# A nanobody against a CBS domain-containing protein from Rhodobacterales

The surface that this nanobody covers on its target, a CBS domain-containing protein from Rhodobacterales, combines an arginine-rich helix, loops bearing leucine and methionine, and a hydrophobic patch built from strand and loop residues. All structures and binding effects described here are model predictions, and experiments might show otherwise.

Target sequence: MRDVHQIMQSDVTIITPDTTAQAVAALMQARNIGFVPVCENRRPVGVVTDRDIVLRLMCRTGLGADMSVGQIMSEPVITCRADDSISHGAGIMGDYQIRRLIVCDDDGQIVGILSLGDIARDVCEKTAGETLGEIVEFR

Starting nanobody: QVQLQESGGGLVQAGGSLRLSCKASGIILSHYETTWYRQAPGKERELVALIYSTGFTETVDSVKGRFTISRDNVQNTVYLEMNNLKPEDTAVYYCNADSGYRDADYWGQGTQVTVSS

A model of the two together, with the target as the first chain:
């Protein structure tokens, strides 16, 4: 079984708690992303999603786009280690009913994001390869 | 099973006060953004006040200074303190718990608040 770091997204956009909601919205648009870890000194302290921005801030009169991410972010952050097994990562997602994990190194610093899609893709490729191998061997 | 249960509504004279409660089971409310909405007959549902996972709160201008949202993490309950009530506050009040992180959106069944002249 592969480790988390072998399938995770390692090119991660992060922000700090003092980032404004307007700045995060612009960042999400520019990078075409909807899930952004909030970090202090590369340590995750929260997450902000496009749903948080669109449904809560942009659709409400009197609530400011200049609020900080540190006020509106989701807590707690659910993490795993880069050298955890993929099945352990999947277990955490099931236990917390989430589709993305923040992946940290041994010092607690963010090194990636593992998504349910990353896991599903890895499982599909393995299953297809096993089926092909059985067909060839049966000949 | 997730449930949000509102209580504390009723009939009150103008200028009076009520405290609404939203008690949750199956989730921890402090992990969610919890919002009070209201809907008067023939009108669209509107946001009244919210409390973020962080504990920071927002209240709309029309009720600012009169309504206060708060959370008790031990009781897993969010409150709406409503003071100096006016007839235009008459509505069904709904509790909502939402999390983009958990891709989850839960609603209570609502509690009626009626403010008489």
């Amino acid at each position: 079984m592969r480790d988390v770091h072998q399938i995770m997204q390692s090119d991660v956009t992060i922000i700090t708690p003092d980032t404004t909601a307007q700045a995060v919205a612009a960042l999400m648009q520019a990078r075409n992303i909807g899930f952004v870890p909030v970090c202090e000194n590369r340590r995750p302290v929260g997450v902000v999603t496009d749903r948080d921005i669109v449904l809560r801030l942009m659709c409400r009169t009197g609530l400011g786009a200049d609020m900080s991410v540190g006020q509106i972010m989701s807590e707690p952050v659910i993490t795993c280690r880069a050298d955890d097994s993929i099945s352990h990562g999947a277990g955490i997602m099931g236990d917390y009913q989430i589709r993305r994990l923040i992946v940290c190194d041994d010092d607690g610093q963010i090194v990636g994001i593992l998504s349910l899609g990353d896991i599903a893709r890895d499982v599909c490729e393995k299953t297809a390869g096993e089926t092909l191998g059985e067909i060839v061997e049966f000949r | 099973q997730v449930q949000l249960q509102e209580s504390g509504g009723g009939l009150v004279q103008a200028g009076g006060s009520l405290r609404l409660s939203c008690k949750a089971s199956g989730i921890i409310l402090s992990h969610y953004e919890t919002t009070w909405y209201r809907q008067a007959p023939g009108k669209e549902r509107e946001l009244v006040a919210l409390i973020y996972s962080t504990g920071f709160t927002e209240t709309v201008d029309s009720v600012k200074g009169r309504f206060t949202i708060s959370r008790d993490n031990v009781q897993n309950t969010v409150y709406l303190e409503m003071n100096n009530l006016k007839p235009e506050d008459t509505a069904v009040y709904y509790c909502n718990a939402d999390s983009g992180y958990r891709d989850a959106d839960y609603w209570g069944q609502g509690t009626q608040v009626t403010v008489s002249s």

Numbering is sequential along each chain and follows no antibody scheme. At the start, the binder's CDR2 lies along target L63, M67 and Q71 to E75, while Y101 in its CDR3 rests on target F35, V47, I78 and I98. Binder E33, D98, D103 and D105 form salt bridges with target arginines. Each candidate is made from, and compared with, the best design so far, called the working design.

## CDR2, CDR3 and the arginine-rich helix

The first candidate combines S53E in CDR2 with G100Y in CDR3 and is predicted to impair binding greatly. Binder S53 lies against target S74 and hydrogen-bonds to the backbone of E75, while binder G100 only grazes target T49, R51 and D52. Both replacements add bulk, but the candidate has no reliable pose from which to read a cause. The starting sequence remains the working design.

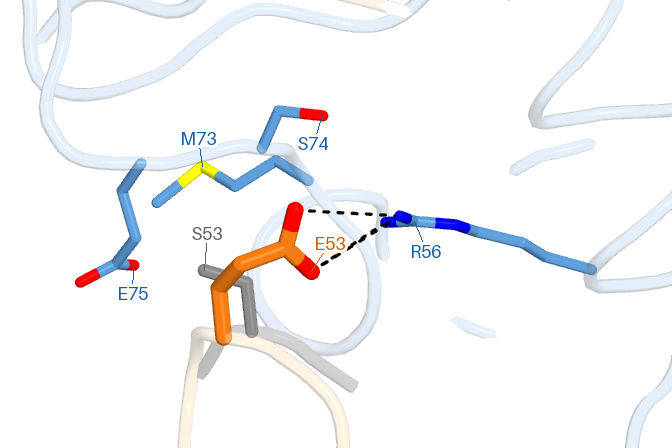
S53E is shown near target R56, S74 and E75, with the old side chain gray, the new one orange and target residues blue. Dashes in these pictures mark polar contacts in a single prediction; the description keeps to bonds found in a majority of the models.

Together, E33L, E58F, D98E and D103N are computed to be favorable. Binder L33 still leans on target R56 but gives up the salt bridge, and binder F58 meets target T61 and L63, where an aromatic ring plausibly suits the leucine better than a carboxylate does. Binder D98 pairs with target R51 but sits near the like-charged D52; the longer E98 pairs with target R56 and R60 instead. The bridges from binder D103 to target R99 and from binder D105 to target R51 disappear, suggesting that the placement of charges matters more than their abundance. All four replacements are carried forward, with the credit shared.

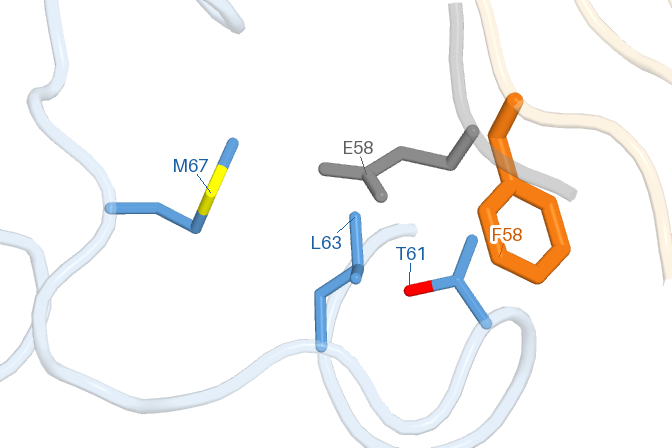
E58F is shown beside target T61, L63 and M67.

G100Y with R102F is predicted to improve binding. Where glycine offers no side chain, binder Y100 lies against target R51, D52 and R56. Binder F102 gives up the arginine's hydrogen bond to the backbone of target Y96 and settles against I78, Y96 and I98. Aromatic rings can cover both arginine side chains and hydrophobic surface, which may explain the gain, and both enter the working design. Tyrosine at 100 is thus acceptable in this setting, despite the first result.

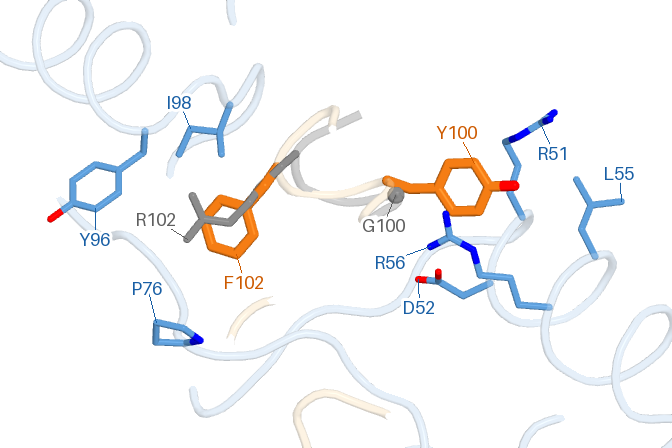
R102F and G100Y are shown with target R51, D52, R56, Y96 and I98.

The combination of Y52F, S53E, A104S and D105N is computed to be favorable. Binder F52 keeps the contact with target I72. Binder E53 trades serine's hydrogen bonds to the target backbone for a salt bridge with R56 and contact with S74 and E75. Binder S104 only brushes target Q97, and binder N105 has no lasting partner; elsewhere, framework Y37 gains a hydrogen bond to target R60. The earlier removal of binder E33 may have freed target R56 for E53, though no candidate isolates this effect. All four replacements are kept.

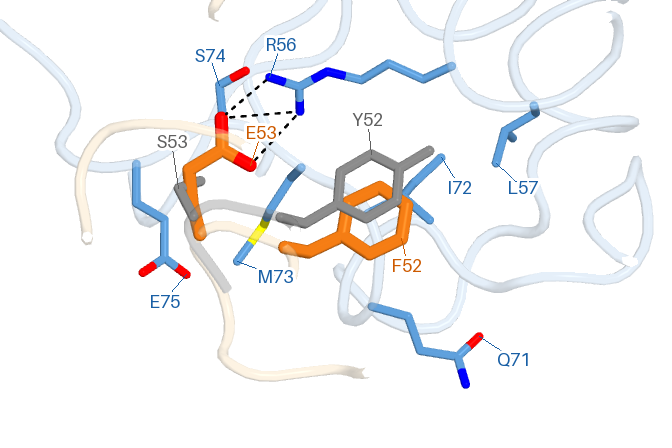
S53E and Y52F are shown with target R56, I72, S74 and E75.

A candidate carrying H31Y, L33Q, S99T and Y100F is predicted to impair binding severely. Much of the local packing survives: binder Y31 stays on target P76, Q33 on target R56 with a new hydrogen bond to R60, and T99 remains peripheral. Binder F100, however, touches target D52 in place of R56, and binder E98 loses its salt bridge to R56. Disruption around this arginine is a possible cause, although the contacts only partly explain so large a loss.

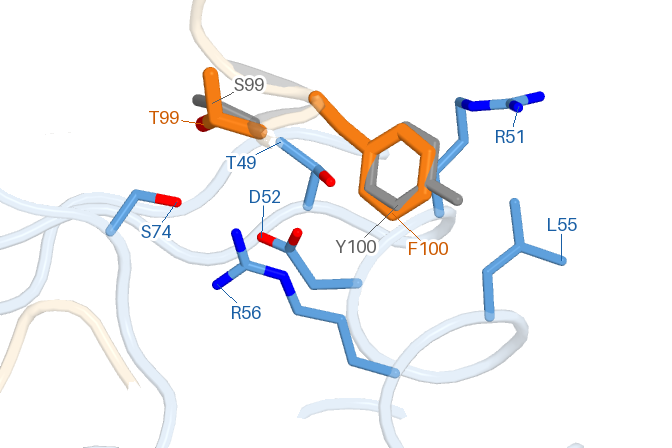
Y100F and S99T are shown with target R51, D52, L55 and R56.

## The aromatic contacts of CDR2 and CDR3

F56L, F58A, Y100E and F102P are together computed to be strongly unfavorable. In the working design, binder F56 covers target M67 and Q71, F58 covers target G62 and L63, Y100 lies on the helix, and F102 lies on the hydrophobic patch. With all four rings gone, the binder cannot be placed with confidence, probably because so much packing surface is lost at once.

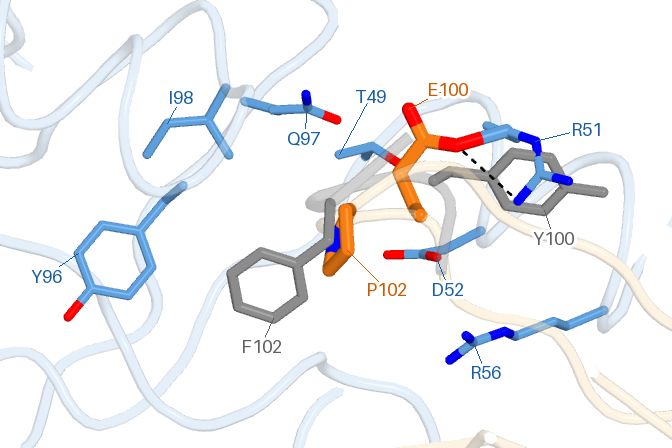
Y100E and F102P are shown with target R51, D52, R56, Y96 and I98.

Pairing F52H with N103E is predicted to impair binding markedly. Binder H52 still touches target I72, and binder E103 exchanges a hydrogen bond to the backbone of target Q97 for a salt bridge with R99. Meanwhile, the salt bridge of binder E98 moves from target R56 to R60. The more polar histidine may suit isoleucine poorly, or the shift away from R56 may be costly; in either case, the new bridge to R99 does not rescue the candidate.

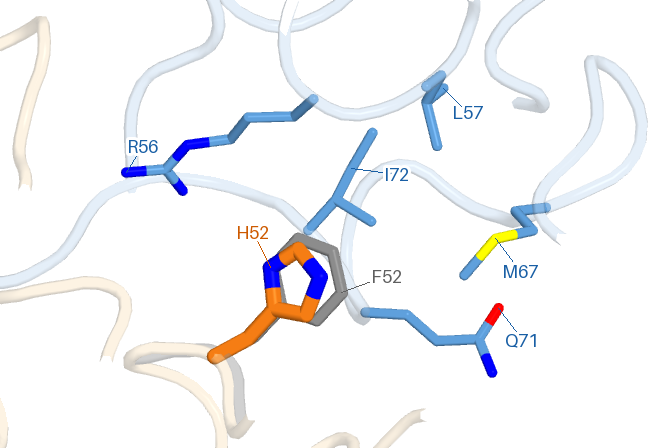
F52H is shown among target R56, L57, M67, Q71 and I72.

The set F52E, F58Y, Y100Q and Y101H is computed to be highly unfavorable, and yields no dependable pose. It puts a charge where binder F52 meets target I72 and removes the ring lying on the helix. It also alters binder Y101, which contacts target F35, V47, S74, I78 and I98 and hydrogen-bonds to the I78 backbone. Greater polarity at these largely nonpolar contacts is a likely liability.

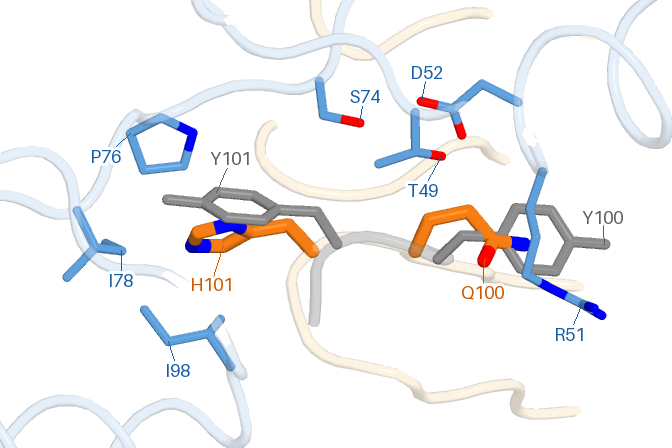
Y101H and Y100Q are laid onto the working design's pose near target R51, D52, I78 and I98.

With H31Y, L33Y, Y101F and F102V, the change is predicted to impair binding greatly. No trustworthy pose emerges, so any explanation rests on the earlier contacts. Binder F101 lacks the hydroxyl that probably bonds to the backbone of target I78, and V102 offers less surface to target P76, I78, Y96 and I98. Tyrosine at binder position 33 may also crowd target R56.

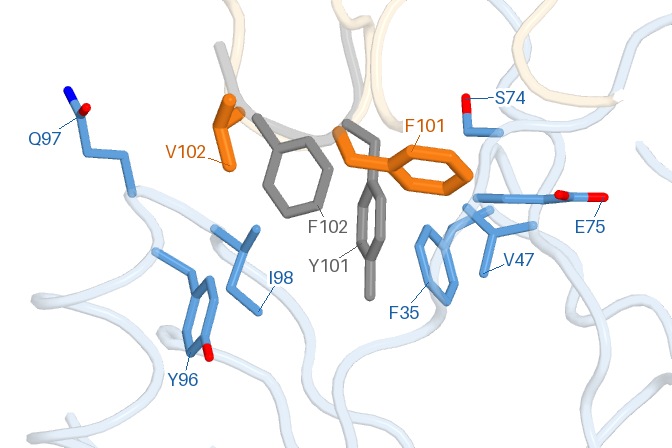
Y101F and F102V are laid onto the working design's pose near target F35, V47, Y96 and I98.

The neighboring replacements F52Y and E53R are computed to be strongly unfavorable, leaving the binder's placement uncertain. Tyrosine at 52 contacts target I72 in earlier working designs, so suspicion falls more on binder R53. It substitutes a positive charge for the glutamate paired with target R56, plausibly turning attraction into repulsion.

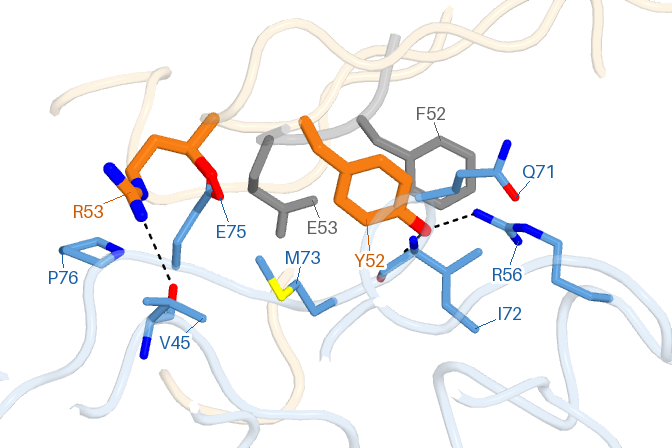
F52Y and E53R are shown with target R56, I72 and E75.

Combining L50I, F52L, F58R and F102Y is predicted to impair binding severely, with no convincing pose. The original binder residues rest on target R60, on I72, on G62 and L63, and on the hydrophobic patch, respectively. Three replacements are fairly conservative, whereas binder R58 brings positive charge to a leucine contact on an arginine-bearing loop. That mismatch is plausible but cannot be separated from the other changes.

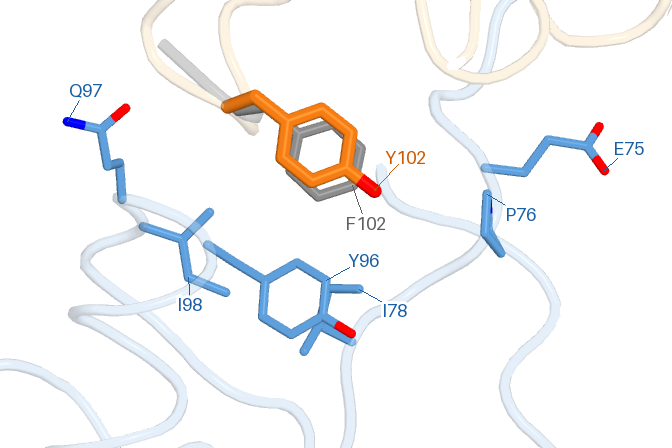
F102Y is shown beside target P76, I78, Y96 and I98.

## The hydrophobic patch and the adjoining helix

F52I with Y101F is computed to be very unfavorable. Both side chains remain hydrophobic, yet the complex cannot be modelled reliably. The binder may need a flat ring against target I72, the tyrosine's hydrogen bond to the backbone of target I78, or both. Hydrophobicity alone appears insufficient.

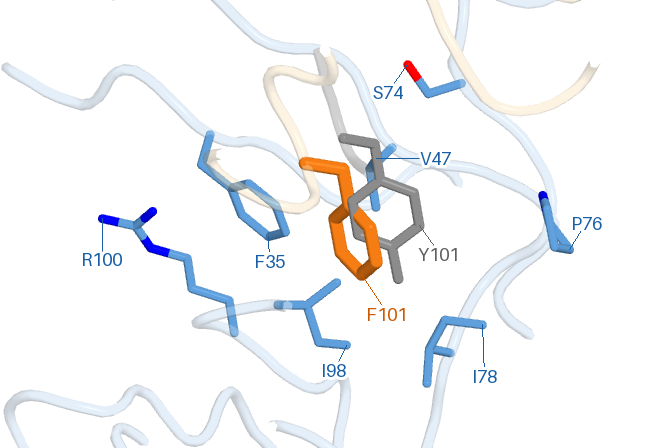
Y101F is shown among target F35, V47, S74, I78 and I98.

F56Y, F58Y, S99Y and Y101N are jointly predicted to impair binding greatly. Binder Y56 and Y58 preserve the phenylalanines' contacts, Y58 adds a hydrogen bond to the backbone of target T61, and binder Y99 reaches target I98. Binder N101, however, makes no persistent contact, and binder E98 again shifts its salt bridge from target R56 to R60. The added contacts apparently cannot make up for vacating the site that Y101 fills.

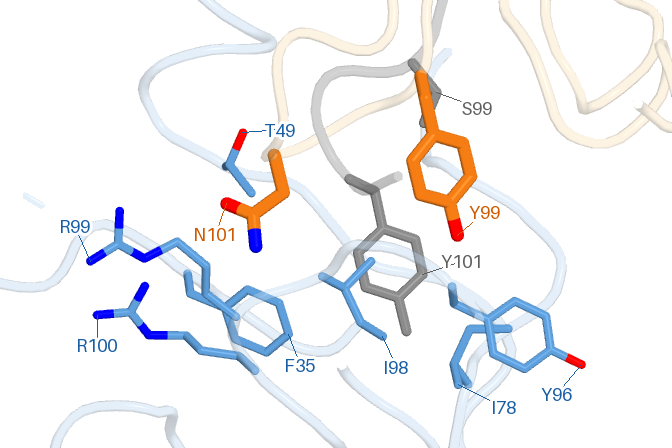
Y101N and S99Y are shown with target F35, I78, Y96 and I98.

A candidate with L50P, F56L, S99K and Y100Q is computed to be strongly unfavorable and has no well-defined pose. Proline may distort the binder strand facing target R60, and lysine brings positive charge close to target R56. The other two replacements remove rings from target M67 and Q71 and from target R51, L55 and R56. Any of these could contribute.

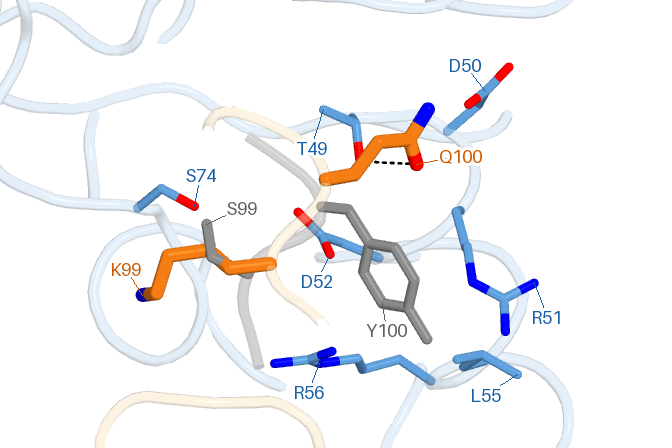
Y100Q and S99K are shown with target R51, D52, L55 and R56.

E53P, F58D, Y100S and S104A are predicted to impair binding, though less than the preceding set. Binder P53 loses the salt bridge to target R56, and binder E98 loses a backbone hydrogen bond to the same arginine. Binder D58 retains target L63 but not G62, while binder A104 makes no steady contact. Binder S100 still touches target R51 and hydrogen-bonds to T49 and D52, which may partly offset the missing ring.

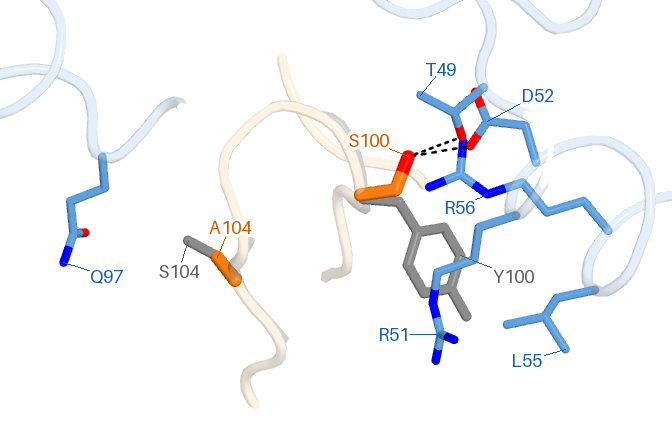
Y100S and S104A are shown with target T49, R51, D52 and Q97.

The pair L33F and F102D is computed to be highly unfavorable, and no credible pose results. Aspartate at binder position 102 would put a small, charged group against target P76, I78, Y96 and I98, where shedding its water is likely to be costly. A larger side chain at binder position 33 may also fit poorly against target R56.

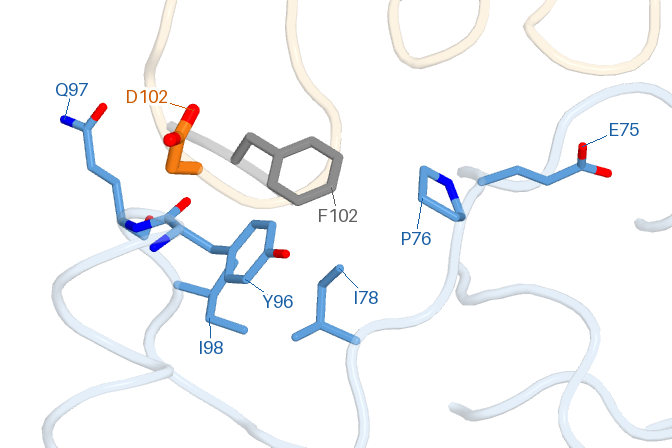
F102D is laid onto the working design's pose beside target P76, I78, Y96 and I98.

## The interface as a whole

The best design is the fourth candidate, which is predicted to bind far better than the starting nanobody. It carries E33L, Y52F, S53E, E58F, D98E, G100Y, R102F, D103N, A104S and D105N, and its interface is modelled with confidence.

Final sequence: QVQLQESGGGLVQAGGSLRLSCKASGIILSHYLTTWYRQAPGKERELVALIFETGFTFTVDSVKGRFTISRDNVQNTVYLEMNNLKPEDTAVYYCNAESYYFNSNYWGQGTQVTVSS

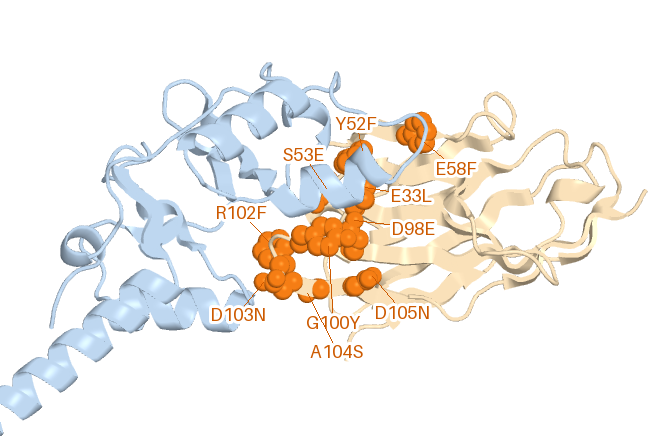
The final complex is shown with the target pale blue, the binder pale orange and the side chains that differ from the start as orange spheres.

The predictions favor an aromatic CDR3, with binder Y100 on the helix, F102 on the hydrophobic patch, and Y101 both covering that patch and bonding to the backbone of target I78. In CDR2 they favor phenylalanines at 52, 56 and 58, against target I72, M67 and L63 respectively. Around target R56, they favor glutamates at binder positions 53 and 98 with leucine at 33, while binder Y37, L47 and L50 engage target R60.

Because every candidate changes several positions, these preferences are inferred from combinations. They argue against positive charge near target R56, against small or charged substitutes for the interface rings, and against even phenylalanine in place of binder Y101. The favored binder covers the target's nonpolar surfaces with aromatic rings and keeps its acidic side chains paired with R56.